Design review of a nanobody against a bacterial arylsulfatase

A threonine at the end of a helix presents both its side chain and its backbone to the nanobody at this largely helical site on a bacterial arylsulfatase. Nothing here has been measured: all structures and outcomes are computed predictions.

Target sequence: MTGLTLLHTSPVHVPVFDALRDQTHPGAVLRHLVVPELLDRARELGSEAVAGQVREVLEGVRGPVLVTCSTVGAVAESLGPLLGVPVSRVDRPMAAEAVRLGPRIVVLAAVESTLGPTGELIAQEAAGRPVRVRGRLVDGAWERFEAGDGDGYLEVVARAAEAVEDADVIVLAQASMAGAARLARTRVPVLSSPAAGLAAALLGGHTG

Starting binder sequence: EVQLVESGGGLVQAGGSLRLSCVASGITISHNVMAWYRQPPGNERDWVATIYRDKTAYADSVKGRFTVSRDNAKNTLYLQMNSLEPEDTATYYCWDVNRQIWGQGTLVTVSS

Folding the sequences together gives this model.
């Protein structure tokens, strides 16, 4: 039985992806690796500094890997050839869709360390097509997340999405923000990474 | 207002075919993860199929008989149901994973 290994930097993602699996891919096998210190180190020392640890954590993994942390995603993807298994970042399908819906893209993040990697990912997916990417940090959101106030976190993010003007699409840069898309009352498409990223990894993202 | 509206249900004899439609308004579904579910009378909703872009997955009970597809120009999701059996009798719902919204459902009755 081939399974998908998910590399998380927060335990909050485990129930999210298990629920998505149950809702859209019942019976798919998910294996969760939660390594919070990867994010801590990447924020302190830069994402390239964690490459060795990511390699070590993924040593011996026999199937495809989905990396759910937006800060660590690029480093982890780069290790796929070395590891001999497909490694993909959860936010790549979301970035591709943002480019399709653009050109005016607003990226919302709760932590500043995510804005750069997300902007770079969108630029890669644009492949020279003109897009206008604006990053915005949602004040107060990360404090609520760290305090365990998940509902308050998603509410603050949803309100920030509603305040966005002059945008063709809003990107919720962090997987933890996904529920805010449901709460936000806006005509602007609000994209999140977990559902599309999981579907791509399970249905063919690593094979096509 | 965001809506999913299913249609195409009806009464059909065992062995017959039916094509269900789910028209989306207020959202674009072209690259969303979309699913079909069904709820047999007196039972819970069961997963039927999932589609993401050009990739699909099916419940074992419908593999080879049902095909999910999407027409992006019409913002419409389809479920082609062939070789229908009485156990396929249910109200069929489409579901948008991102917004977590359901359609109102369309009833399929398969008579023996």
């Amino acid at each position: 039985m081939t399974g998908l290994t998910l590399l998380h930097t927060s335990p909050v993602h485990v129930p999210v992806f298990d629920a998505l699996r149950d809702q859209t891919h019942p019976g798919a096998v998910l294996r969760h690796l939660v390594v919070p210190e990867l994010l801590d180190r990447a924020r302190e020392l830069g994402s390239e500094a964690v490459a060795g640890q990511v390699r070590e954590v993924l040593e011996g993994v026999r199937g495809p890997v989905l990396v759910t942390c937006s800060t660590v995603g690029a480093v982890a993807e780069s290790l796929g050839p070395l590891l001999g298994v497909p490694v993909s970042r959860v936010d790549r399908p979301m970035a591709a869709e943002a480019v399709r819906l653009g050109p005016r893209i607003v990226v919302l993040a709760a932590v500043e360390s995510t804005l750069g990697p997300t902007g770079e990912l969108i630029a890669q997916e644009a492949a020279g097509r003109p897009v206008r990417v604006r990053g915005r940090l949602v004040d107060g959101a990360w404090e609520r997340f760290e305090a365990g106030d998940g509902d308050g976190y998603l509410e603050v993010v949803a309100r920030a999405a509603e305040a966005v003007e002059d945008a063709d699409v809003i990107v919720l840069a962090q997987a933890s923000m996904a529920g805010a898309a449901r709460l936000a009352r806006t005509r602007v498409p609000v994209l999140s990474s977990p559902a599309a990223g999981l579907a791509a990894a399970l249905l063919g993202g690593h094979t096509g | 207002e965001v809506q999913l509206v299913e249609s195409g249900g009806g009464l059909v004899q065992a062995g017959g075919s039916l094509r269900l439609s789910c028209v989306a308004s207020g959202i674009t579904i072209s690259h969303n993860v979309m699913a079909w579910y069904r709820q047999p009378p007196g039972n819970e909703r069961d997963w039927v199929a999932t589609i993401y872009r050009d990739k699909t997955a099916y419940a074992d009970s419908v593999k080879g008989r049902f095909t999910v597809s999407r027409d992006n120009a019409k913002n419409t999701l389809y479920l082609q149901m062939n070789s229908l059996e009485p156990e396929d009798t249910a109200t069929y719902y489409c579901w948008d994973v991102n917004r977590q919204i359901w359609g109102q459902g369309t009833l399929v009755t398969v008579s023996s």

Numbering runs sequentially along each chain, not by an antibody scheme. Each mutant is built from the current lead, initially the starting binder.

T50S, in the binder's CDR2, likely makes a far poorer binder than the current lead. T50 hydrogen-bonds to the backbone of target T24 and rests against that residue, whereas the mutant has no reliable docked structure. Serine keeps the hydroxyl, so the missing methyl probably matters for packing or for aiming the bond.

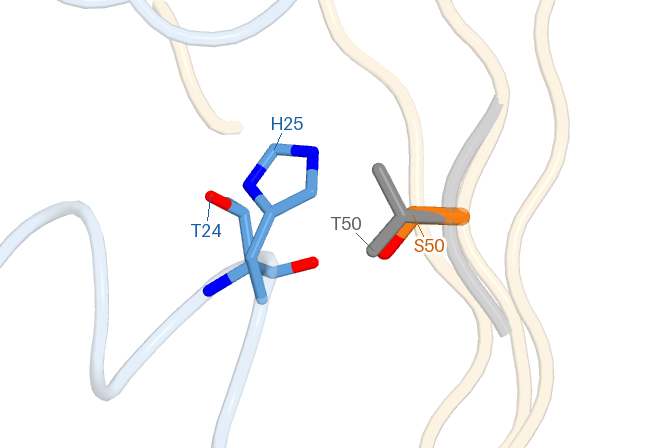
T50S overlaid on the lead's pose near target T24 and H25, with the old side chain gray, the new one orange and target residues blue. These views use one predicted model apiece and draw its polar contacts as dashes; the text counts only contacts that most of the models share.

The T50H and W95Y mutant is predicted to be much the weaker binder. It replaces both the threonine at target T24 and the CDR3 tryptophan lying against target Q23, and no convincing complex emerges. Histidine may be too bulky here, but the two effects cannot be separated.

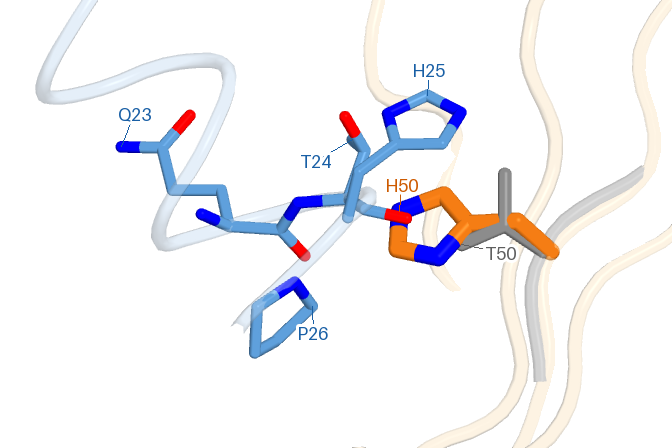
T50H overlaid on the lead's pose, with target Q23, T24, H25 and P26.

With K55Y in CDR2, modelled binding is far weaker than the current lead's. K55 lies against target L203, probably using its flexible hydrocarbon stem. A rigid ring may not fit there, though the mutant's placement is too uncertain to tell.

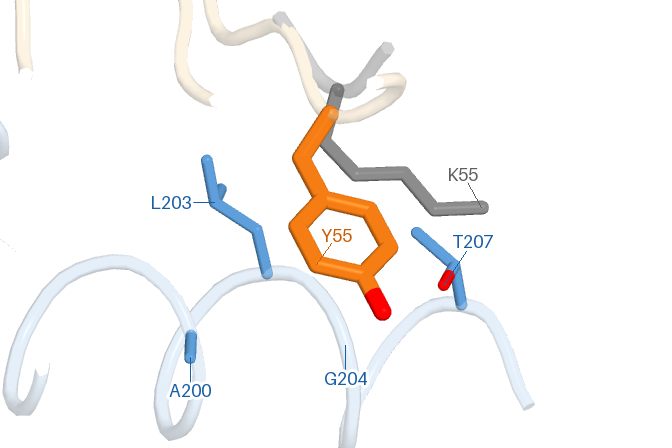
K55Y with target A200, L203, G204 and T207.

H31Y, in CDR1, is predicted to perform better and becomes the current lead. The histidine touches target E97 and R100 and hydrogen-bonds to R100, while the tyrosine keeps only the E97 contact. Elsewhere, binder Q100 gains a hydrogen bond to target Q23. That may help, but the local contacts do not explain the improvement.

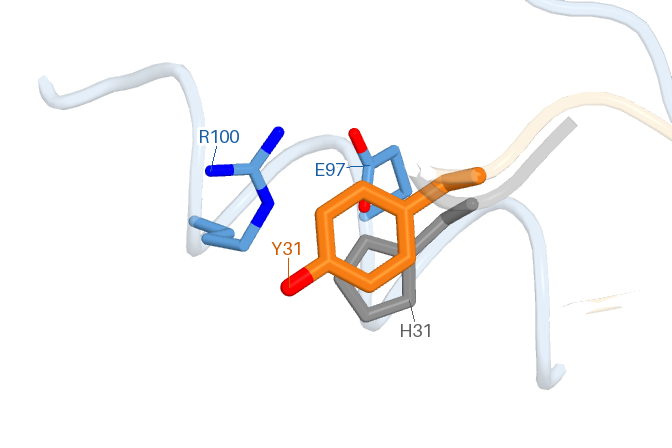
H31Y with target E97 and R100.

Y31F with R99Y likely gives a better binder, and both mutations are carried forward. Where Y31 touched only target E97, F31 also reaches P93, M94, L191 and A196, a nonpolar patch well suited to a ring. In CDR3, R99 only grazed target A181 and R182, whereas Y99 packs against both and hydrogen-bonds to the V190 backbone. Removing a positive charge beside R182 may also help. Either mutation could account for the gain.

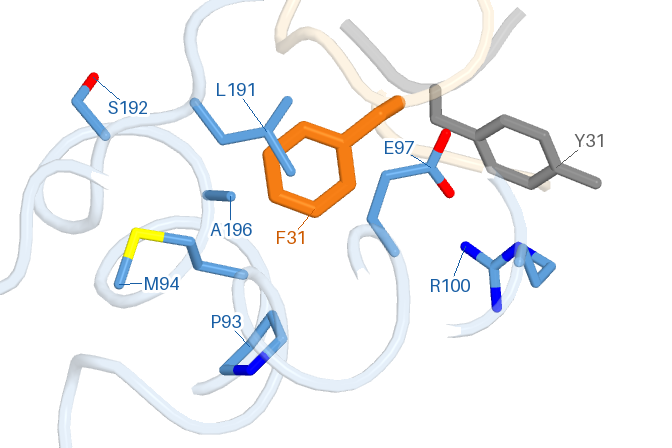
Y31F with target P93, M94, E97, L191 and A196.

The F31T and R53K mutant is expected to be a far weaker binder than the current lead. T31 retains only target E97 from the ring's contacts, suggesting it is too short to cover the patch. Neither residue at CDR2 position 53 touches the target consistently. Binder V33 also loses contact with target T24, while binder W47 gains a hydrogen bond to the T24 backbone.

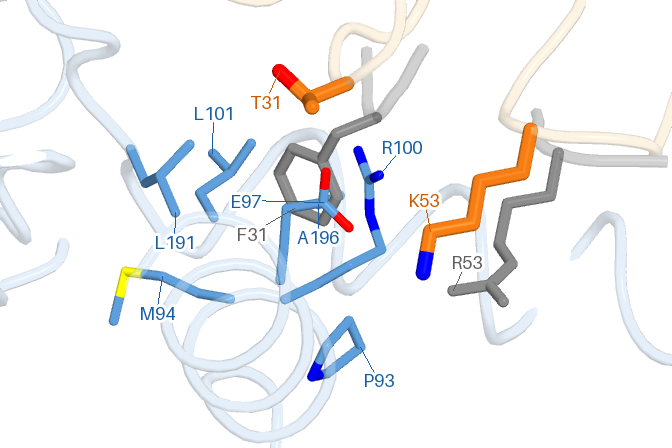
F31T and R53K with target P93, M94, E97, R100, L191 and A196.

For F31Y with R53K, computed binding is stronger, and this pair enters the current lead. Y31 gives up target P93 but keeps M94, E97, L191 and A196, and adds a hydrogen bond to the S192 backbone. K53 still has no lasting contact, and its contribution is unknown. This mutant differs from the previous one only at position 31, so tyrosine is clearly favored over threonine.

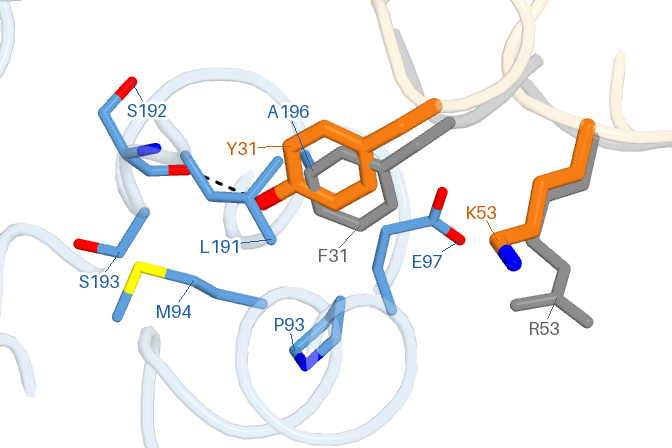
F31Y and R53K with target M94, E97, L191, S192 and A196.

T50A with A57V is predicted to perform far worse than the current lead. Alanine cannot make the side-chain hydrogen bond from binder T50 to target T24, and valine enlarges a CDR2 residue that only brushed target H25. The complex cannot be modelled with confidence. The lost threonine is a plausible cause, though V57 may contribute.

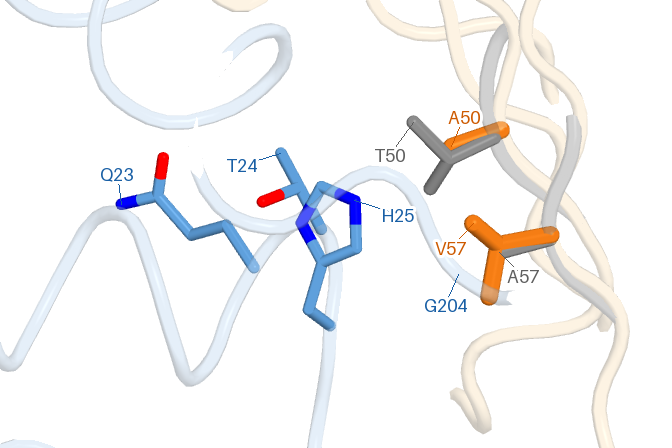
T50A and A57V overlaid on the lead's pose, with target Q23, T24 and H25.

Y31S likely makes a poorer binder. Serine touches and hydrogen-bonds to target E97 but abandons M94, L191, A196 and the S192 backbone. Binder K53 forms a salt bridge with E97 while approaching the like charge of target R100, and binder V33 loses target T24. The new polar contacts apparently cannot replace the ring.

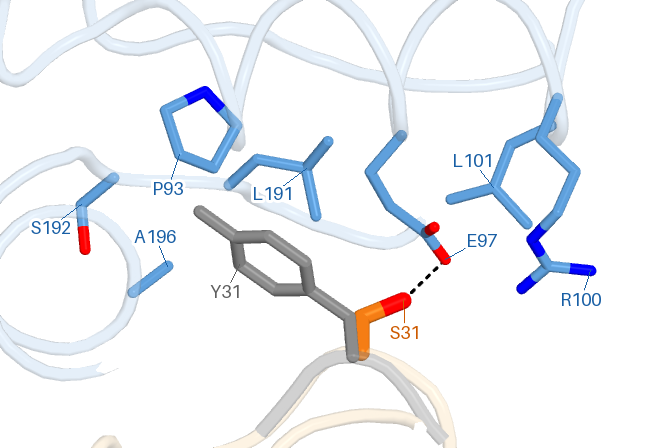
Y31S with target E97, R100, L191, S192 and A196.

The S30G and Y31R mutant is modelled as much the weaker binder. It removes the hydrogen bond from binder S30 to target R100 along with the neighboring ring, and yields no dependable pose. Arginine might pair with target E97, but would bring charge to a nonpolar patch near R100. Either mutation may be responsible.

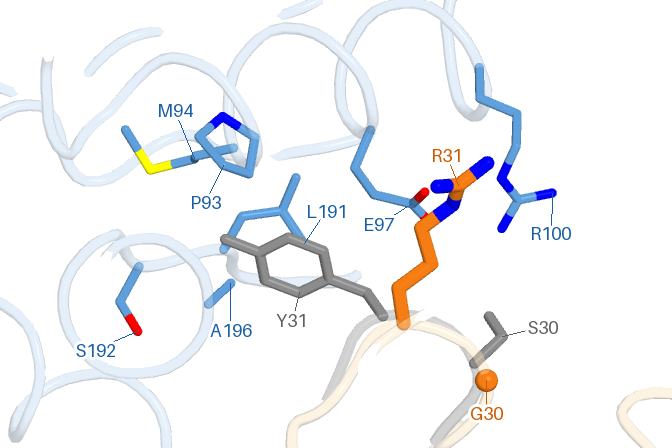
S30G and Y31R overlaid on the lead's pose, with target M94, E97, R100 and L191.

With V33L in CDR1, predicted binding is far weaker than the current lead's. V33 sits against target T24 and A195, bridging two helices, while the leucine mutant finds no settled position on the target. One extra carbon and different branching seem enough to spoil a close fit.

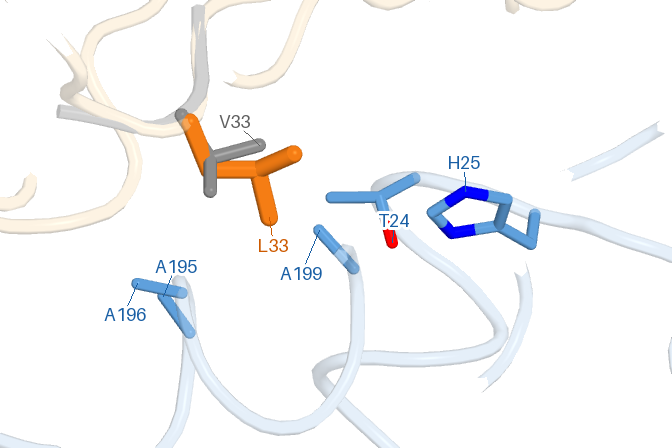
V33L overlaid on the lead's pose, with target T24, A195, A196 and A199.

K55E is expected to perform worse. In the current lead, K55 touches target L203 and H206, and glutamate keeps only L203. New contacts elsewhere, binder V97 against target A195 and a hydrogen bond from binder Y99 to the target V190 backbone, do not compensate. Shorter reach or reversed charge could be the cause.

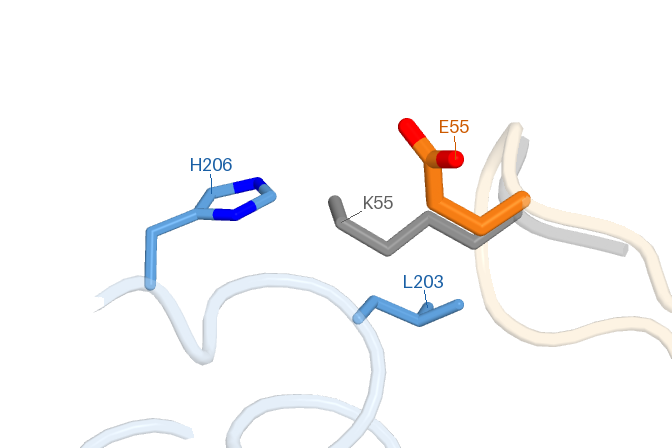
K55E with target L203 and H206.

Y31R with N98R likely gives a far poorer binder. The ring's packing and its bond to target S192 are given up, and CDR3 position 98, which only skimmed target A195, becomes large and charged. No credible complex results. Both R31 mutants fare alike, which casts suspicion on that arginine without isolating it.

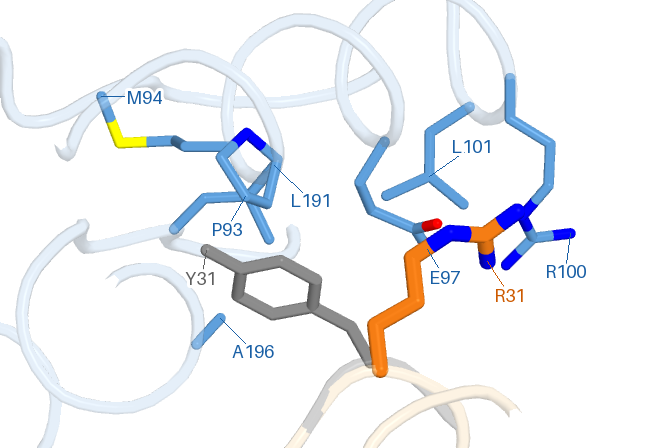
Y31R overlaid on the lead's pose, with target M94, E97, R100, L191 and A196.

The K55D and Y99H mutant is predicted to be far weaker than the current lead. Like glutamate, D55 keeps target L203 and loses H206. H99 only grazes target A181 and R182, where tyrosine packed against R182. Contacts thin out at both positions, so both may share in the decline.

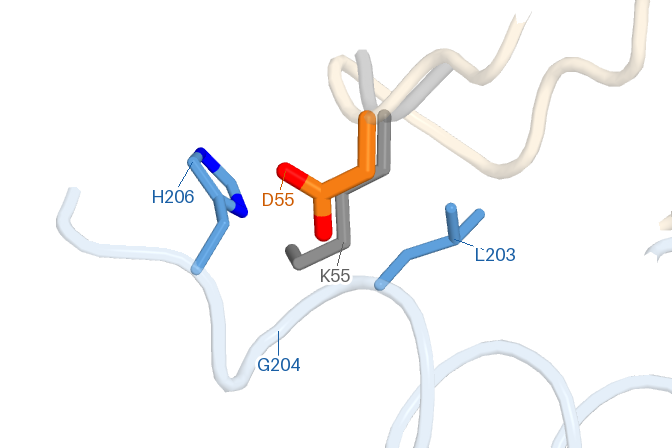
K55D with target L203, G204 and H206.

For Y31V with K55Q, modelled binding is much weaker. V31 keeps target E97 and L191 but loses M94, A196 and the S192 bond, and neutral Q55 holds L203 without H206. Binder S30 also loses its hydrogen bond to target R100, and binder K53 moves close to that positive charge. Valine seems too small to replace the ring, though its effect is mixed with that of Q55.

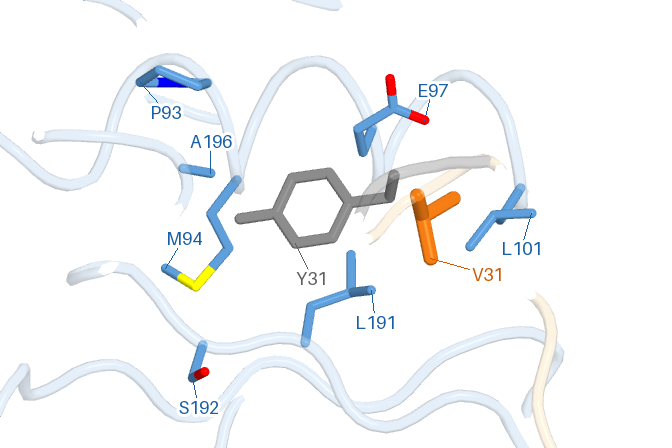
Y31V with target M94, E97, L191, S192 and A196.

V33A with Y99G is computed to perform far worse than the current lead. The mutations cut back the side chain spanning target T24 and A195 and remove the ring against target R182, and the binder's placement becomes uncertain. Lost packing at either site, or a looser CDR3 from glycine, could explain it.

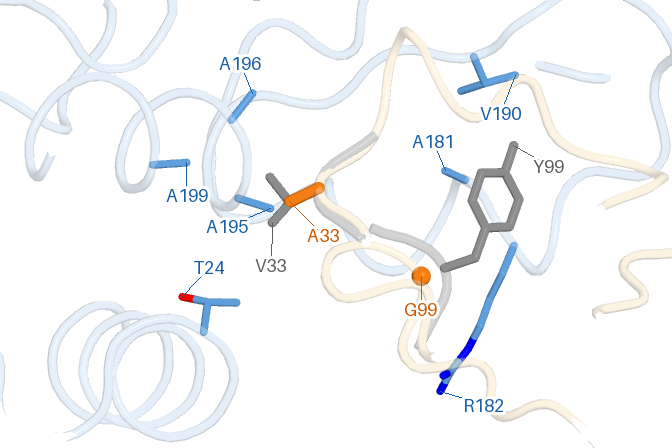
V33A and Y99G overlaid on the lead's pose, with target T24, A181, R182 and A195.

The best design carries H31Y, R53K and R99Y. It has a confidently modelled interface and is predicted to bind far better than the starting binder.

Final binder sequence: EVQLVESGGGLVQAGGSLRLSCVASGITISYNVMAWYRQPPGNERDWVATIYKDKTAYADSVKGRFTVSRDNAKNTLYLQMNSLEPEDTATYYCWDVNYQIWGQGTLVTVSS

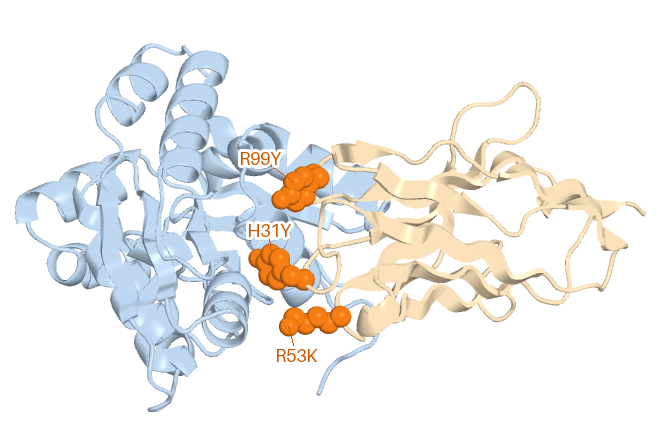
The whole final complex, with the target pale blue, the binder pale orange and side chains that differ from the start as orange spheres.

The predictions favor an aromatic ring at binder position 31, covering target M94, E97, L191 and A196, with tyrosine also able to bond to the S192 backbone. Around target T24 they favor compact, beta-branched side chains: threonine at 50 for the backbone hydrogen bond and valine at 33 for the fit against T24 and A195. Lysine is preferred at 55, along target L203 and H206. Tyrosine at 99, against target R182, is also favored, though it is never changed alone.

Other binder contacts support the modelled interface without being tested individually: S30 bonds to target R100, Y37 and Q100 bond to Q23, W47 and V97 rest on T24, and Y52 covers A196, A199 and A200. The predictions argue against small residues or arginine at 31, larger or smaller side chains at 33 and 50, and acidic residues or tyrosine at 55, with the firmest evidence coming from Y31S, V33L, T50S, K55E and K55Y.